The starting design was a 66-residue helical minibinder against flavodoxin from Buchnera aphidicola.

Target sequence: MNKIGIFYGSDTGNTEKSAYLICEKLKIKKNCVFDISQNSVKKIRNYDILFFGVSTWYYGELQTDWEEWLLLLKKISFKNKIIALFGCGDQEDYSEYFCDSLGILYNFFSKKKVNFVGKWPIKKYHFEASKALLHNSYFCGLPLDFDRQPELTKIRISLWVSQVLTEIQKLKILFQK

Starting sequence: SEEAEEIEKHILSLYSLRPPEEVDEFLKFVVKEFKKMIKEGATPKALLTLFEELMIIGLGIDPDDQ

The predicted pose of the binder on its target:
Amino acid sequence: MNKIGIFYGSDTGNTEKSAYLICEKLKIKKNCVFDISQNSVKKIRNYDILFFGVSTWYYGELQTDWEEWLLLLKKISFKNKIIALFGCGDQEDYSEYFCDSLGILYNFFSKKKVNFVGKWPIKKYHFEASKALLHNSYFCGLPLDFDRQPELTKIRISLWVSQVLTEIQKLKILFQK
Amino acid sequence: SEEAEEIEKHILSLYSLRPPEEVDEFLKFVVKEFKKMIKEGATPKALLTLFEELMIIGLGIDPDDQ
């Protein structure tokens, strides 16, 4: 059974809001959405497909609850888990550190034999630098900027979720052999 | 064979790219989503932005690629 869980760390509420919008588009129950500050890392074990939401602080700093969780997650196996990353940032005020926390999570989980889904094009964002870049054409997850591109946020989530579900289905076909 | 396995895993990580036989289904999805966005009052600028993102993510086509 491929169970989907959403785990987020949020300070201003935008990443939390994004997590619930994603939950709605996935058509899963709200009891599969977890604030990591209020939940044990052991909850991750119950899910095969993991959506991780992370905000980036100031000059590229990882949100505090995620810092604590990553220490605990070092000891946990993620083999064959599917991970989709999403996160909030400000491409204008923190242009040199845009959604760096996505990149921090990506690099951590890259060492864990996971399957990533949900890369997103960089072309329509305007930033100076980001740790979340793959090959200069894509972010490793979905960046959301509620301040600079508010009109795009809900629609990006909808389209991203649809693409992620397609990618998950293709993975399931490949691994059934 | 260890190198072949690593290459295969790398290729599988790129599975998001659509083969030609799946393009029709993707385009039907795009039309459906755009109809919803227009109905909900999306601006022309937002539609163009999202169209370019979808062409890149769904088909690997960058309209400005030379």

All structures and binding effects described here came from prediction, and none was measured in a laboratory. Residues numbered above 66 belong to the target.

The binder lay across a target helix and its neighbouring loops. F29, E33 and M37 on binder helix 2, with T49, L50 and L54 on helix 3, covered the target's helical face of L152, I155, L159 and S162. Binder I56 and I57 rested on the loops around P121 and Y138. Salt bridges joined binder E52 to K124, E53 to R156, and the tail residues D62 and D64 to K123, while binder R18 sat near the like-charged K170.

## Step 1: G58N

Against the starting design, G58N was predicted to bind better. The glycine on helix 3 had only grazed target Q163, and asparagine did the same. Elsewhere, binder P63 met K123 and I57 left W120. These shifts did not clearly explain the gain. The variant became the current lead.

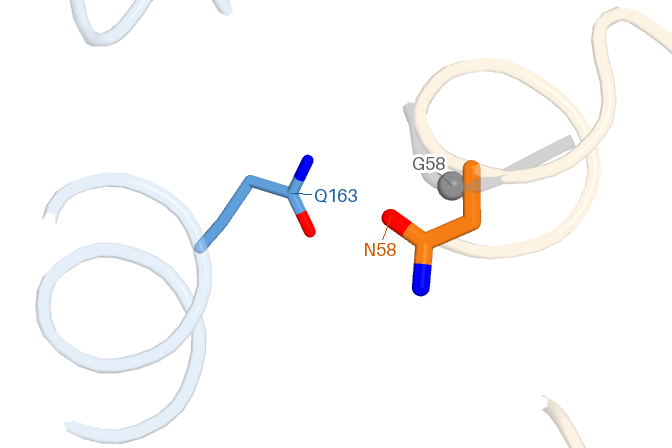
G58N beside target Q163, with the old residue in gray, the new one in orange and the target in blue. Dashes in these pictures mark polar contacts in a single prediction; the discussion ignores those that don't recur across predictions.

## Step 2: L50G

The L50G variant was modelled as binding far more tightly than the current lead. Leucine on helix 3 had pressed against target L152, I155, R156 and L159, whereas glycine only brushed I155 and L159. Binder E33 gained a hydrogen bond to S162 and F34 reached L159, although E53 lost its hydrogen bond to W120. Removing bulk may have let helix 2 settle against the target. The mutation was kept.

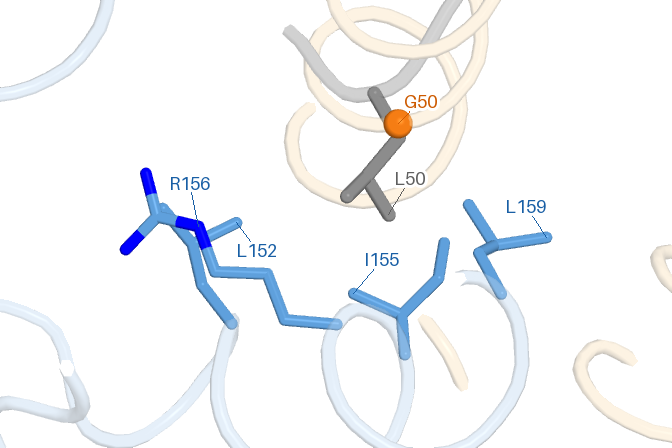
L50G with target L152, I155, R156 and L159.

## Step 3: E33F+E53N

For E33F+E53N, binding was expected to be weaker than the current lead's. On helix 2, phenylalanine lay against target I155, S158 and L159 but could not keep glutamate's hydrogen bonds to S158 and S162. On helix 3, the shorter, neutral N53 still touched W120 but lost K124 and the R156 salt bridge. Either loss of polar pairing could have been responsible, and neither mutation was kept.

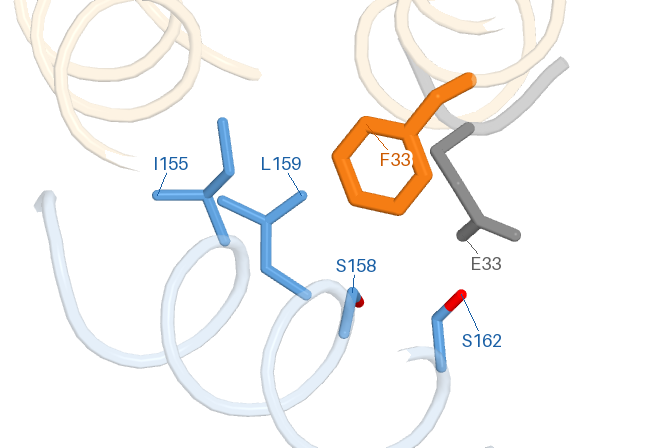
E33F with target I155, S158, L159 and S162.

## Step 4: P63D

For binding to the target, P63D was predicted to be detrimental. The tail proline had leaned on target K123, and aspartate instead formed a salt bridge with K124. An added charge pair perhaps could not repay the loss of proline's packing and backbone rigidity. Proline stayed.

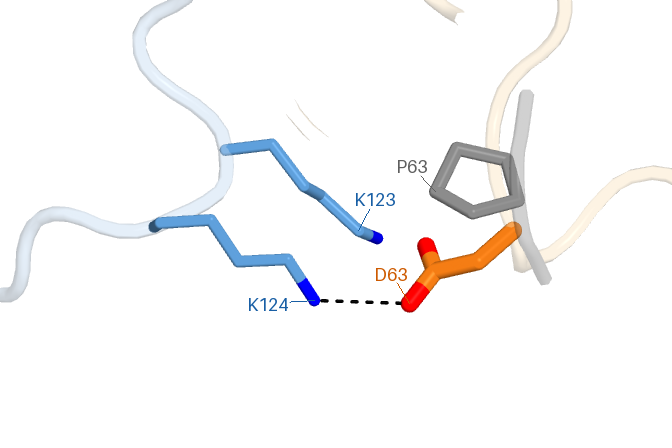
P63D with target K123 and K124.

## Step 5: I57R

Against the current lead, I57R was computed to be far worse. Isoleucine on helix 3 had nestled among target K119, P121, Y138 and Q163. Arginine gained W120, a salt bridge to E167 and a hydrogen bond to the K119 backbone, but left Y138, while binder P63 left K123. The site seemed to prefer a compact hydrophobic side chain to a long, charged one, and I57 was retained.

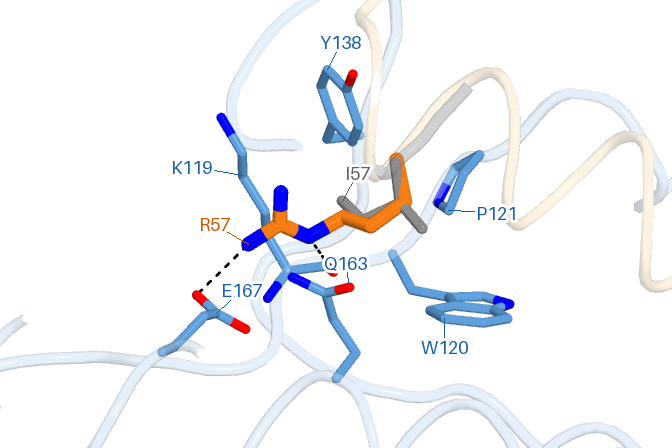
I57R with target K119, W120, P121, Y138, Q163 and E167.

## Step 6: E52N

The E52N variant was predicted to bind far more loosely than the current lead. Asparagine on helix 3 still touched target K124 but could not form glutamate's salt bridge, and binder P63 lost its contact with K123. The charge probably mattered beside this lysine-rich loop. The mutation was dropped.

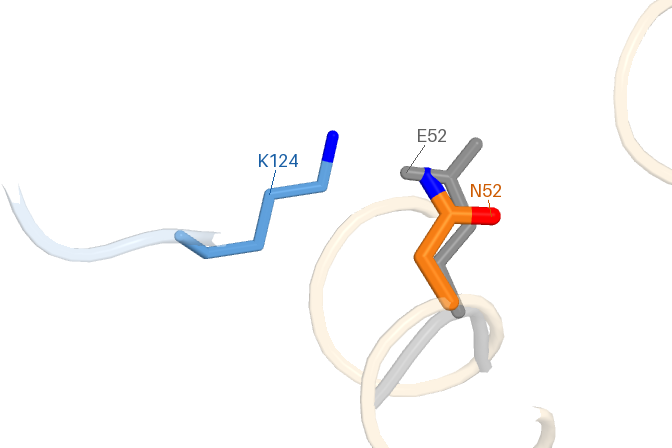
E52N beside target K124.

## Step 7: A4L+M37L

For A4L+M37L, binding was expected to be stronger than the current lead's. Position 4 on helix 1 made no lasting target contact in either form. On helix 2, L37 covered target I155 and L159 as methionine had, while binder E33 gained packing against S162 and A46 against I155. The less flexible leucine may have fitted this hydrophobic patch better, but neither mutation was tested alone. Both were carried forward.

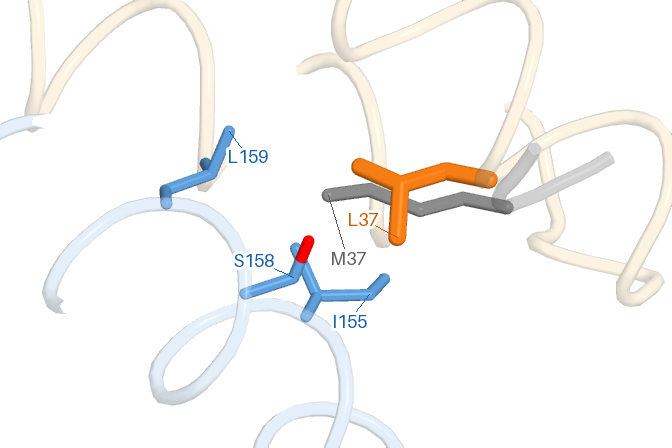
M37L with target I155, S158 and L159.

## Step 8: E53Q

For binding, E53Q was modelled as strongly detrimental. Glutamine kept target W120 and found a hydrogen bond to the K123 backbone, but gave up K124 and the R156 salt bridge. Binder E52, D62 and P63 also lost packing against the target lysines. Since glutamine is nearly the size of glutamate, the result pointed to the negative charge. E53 stayed.

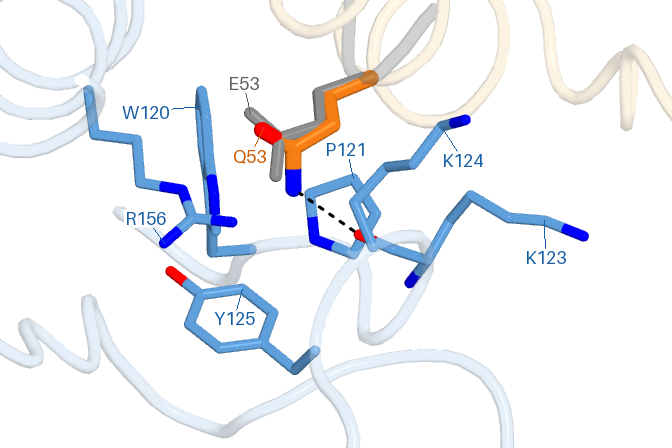
E53Q with target W120, K123, K124 and R156.

## Step 9: E53L+I57L

Compared with the current lead, E53L+I57L was predicted to be far worse. L53 touched target W120, K123 and L159 but offered R156 no countercharge. L57 sat on W120 and P121, losing K119, Y138 and Q163, and binder helix 2 lost contacts with L159 and S162. The missing salt bridge was a plausible cause, though the share of I57L could not be separated. Both were discarded.

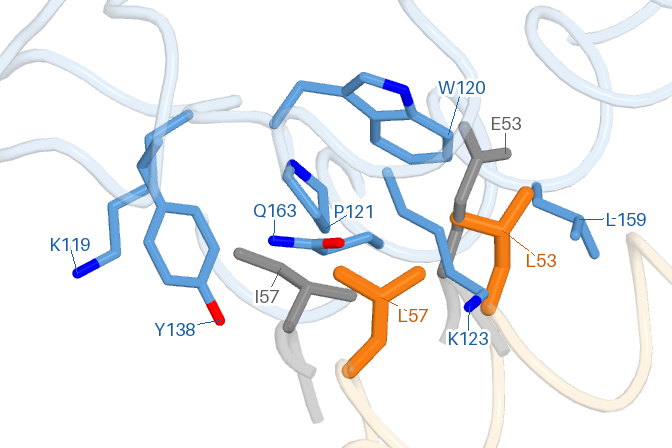
E53L+I57L with target K119, W120, P121, K123, Y138, L159 and Q163.

## Step 10: A46L+D62I

The A46L+D62I variant was modelled as roughly on par with the current lead. On helix 3, leucine extended alanine's contact with target I155 to E151 and L152. In the tail, I62 still touched K123, but the salt bridges from positions 62 and 64 disappeared. Gains and losses may have cancelled, or both may have been small. The lead was unchanged.

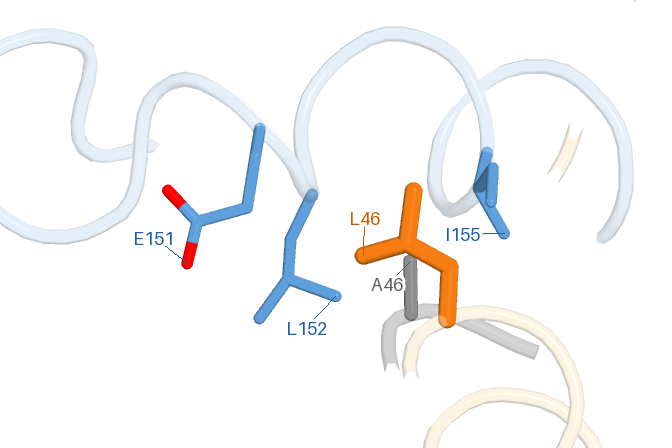
A46L with target E151, L152 and I155.

## Step 11: K36E+E53Q

For K36E+E53Q, binding was expected to be weaker than the current lead's. Position 36 on helix 2 had no stable target contact with either charge. Q53 again traded the salt bridge with target R156 for a hydrogen bond to the K123 backbone, the likely source of the decline given step 8. Neither mutation was kept.

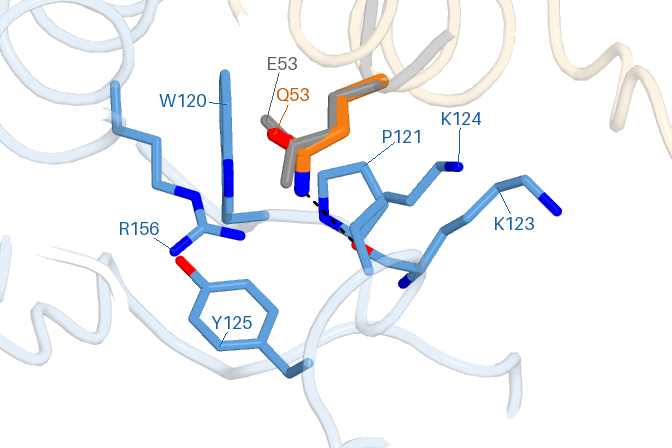
E53Q with target W120, K123, K124 and R156.

## Step 12: G50L

For binding to the target, G50L was predicted to be highly detrimental. Where glycine had only skimmed target L159, the restored leucine engaged I155, R156 and L159. However, binder F34 lost its packing against L159, A46 against I155, and D62 against K123. This supported the inference that leucine propped the surfaces apart. Glycine remained.

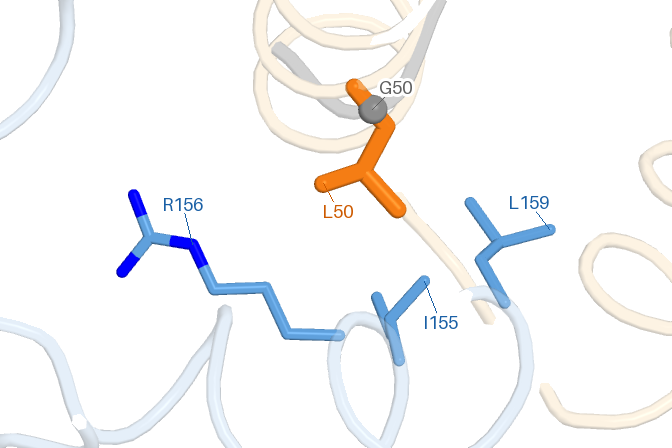
G50L with target I155, R156 and L159.

## Step 13: F29W+D62W

Against the current lead, F29W+D62W was computed to be about equivalent. On helix 2, W29 kept phenylalanine's contact with target S162, added a hydrogen bond to it and reached Q163. W62 lay against K123 and S137, but the tail's salt bridges were lost, as was binder I56's backbone hydrogen bond to Y138. Broader packing may simply have offset the polar losses. Neither mutation was adopted.

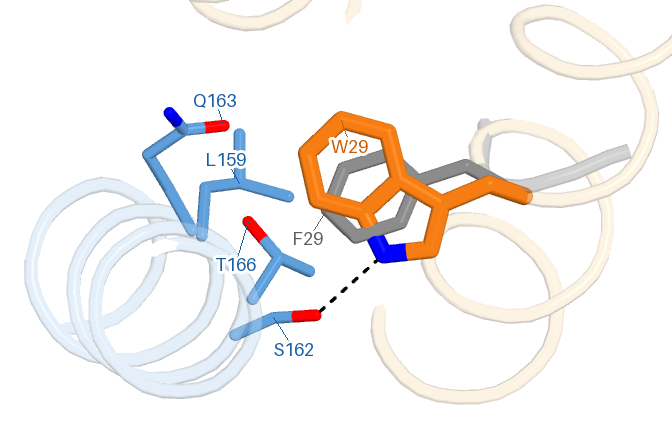
F29W with target L159, S162, Q163 and T166.

## Step 14: E53Q+P63E

The E53Q+P63E variant was predicted to bind more loosely than the current lead. Q53 once more lost the salt bridge to target R156, and E63 gave up proline's contact with K123 without finding a regular partner. An acid in the tail apparently could not replace the one on helix 3. Both were dropped.

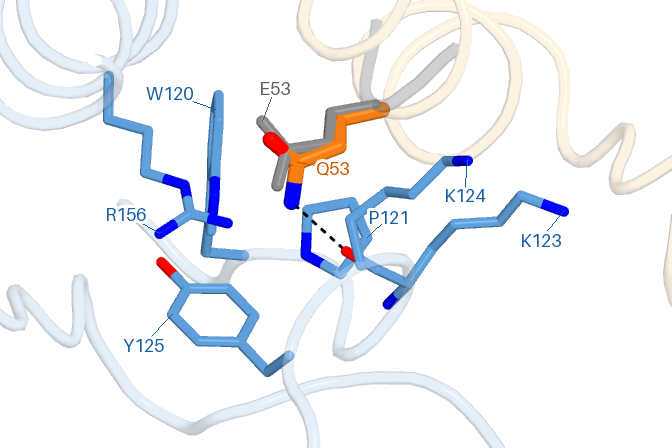
E53Q with target W120, K123, K124 and R156.

## Step 15: L37V+D64P

For L37V+D64P, binding was expected to be about level with the current lead's. The shorter valine kept target I155 but no longer reached L159. P64 let go of K123, and binder D65 took over the salt bridge, which may have cushioned the change. The lead stood.

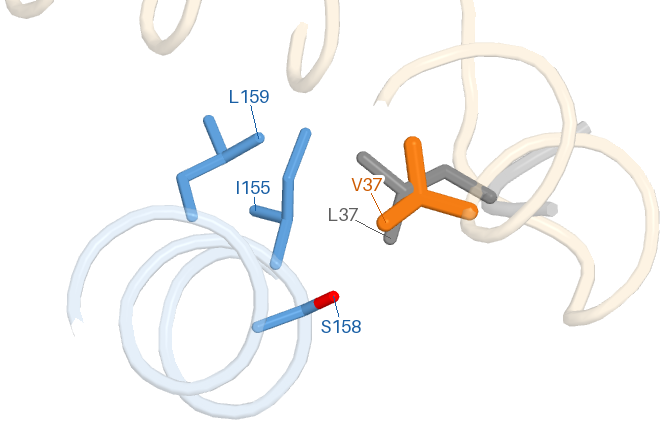
L37V with target I155, S158 and L159.

## The final design

The best design was A4L+M37L+L50G+G58N, reached at step 7. It was predicted to bind far better than the start, with a confidently modelled interface in which N58 formed a hydrogen bond to target Q163.

Final sequence: SEELEEIEKHILSLYSLRPPEEVDEFLKFVVKEFKKLIKEGATPKALLTGFEELMIINLGIDPDDQ

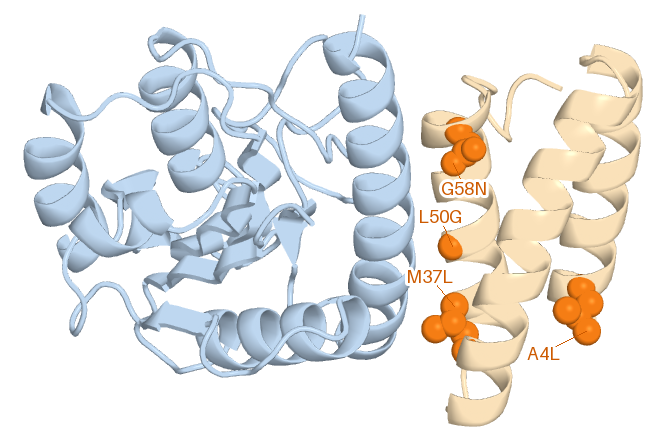
The final complex, with the target pale blue, the binder pale orange and A4L+M37L+L50G+G58N as orange spheres.

## What the predictions favored

The predictions favored glutamates at binder positions 52 and 53, facing target K124 and R156. Every variant that neutralized either fared worse. They also favored glycine over leucine at 50, apparently leaving room for F34, L37, A46 and L54 to cover the target's hydrophobic I155 and L159. Isoleucine suited position 57, and asparagine was preferred to glycine at 58. E33 supplied a hydrogen bond to target S162, although its value was never isolated.

In the tail, proline was preferred to aspartate at 63, while 62 and 64 tolerated substitution in paired mutations. The changes to avoid were lost negative charge at 52 or 53, leucine's bulk at 50, and new salt bridges bought at the expense of the fit at 57 or 63.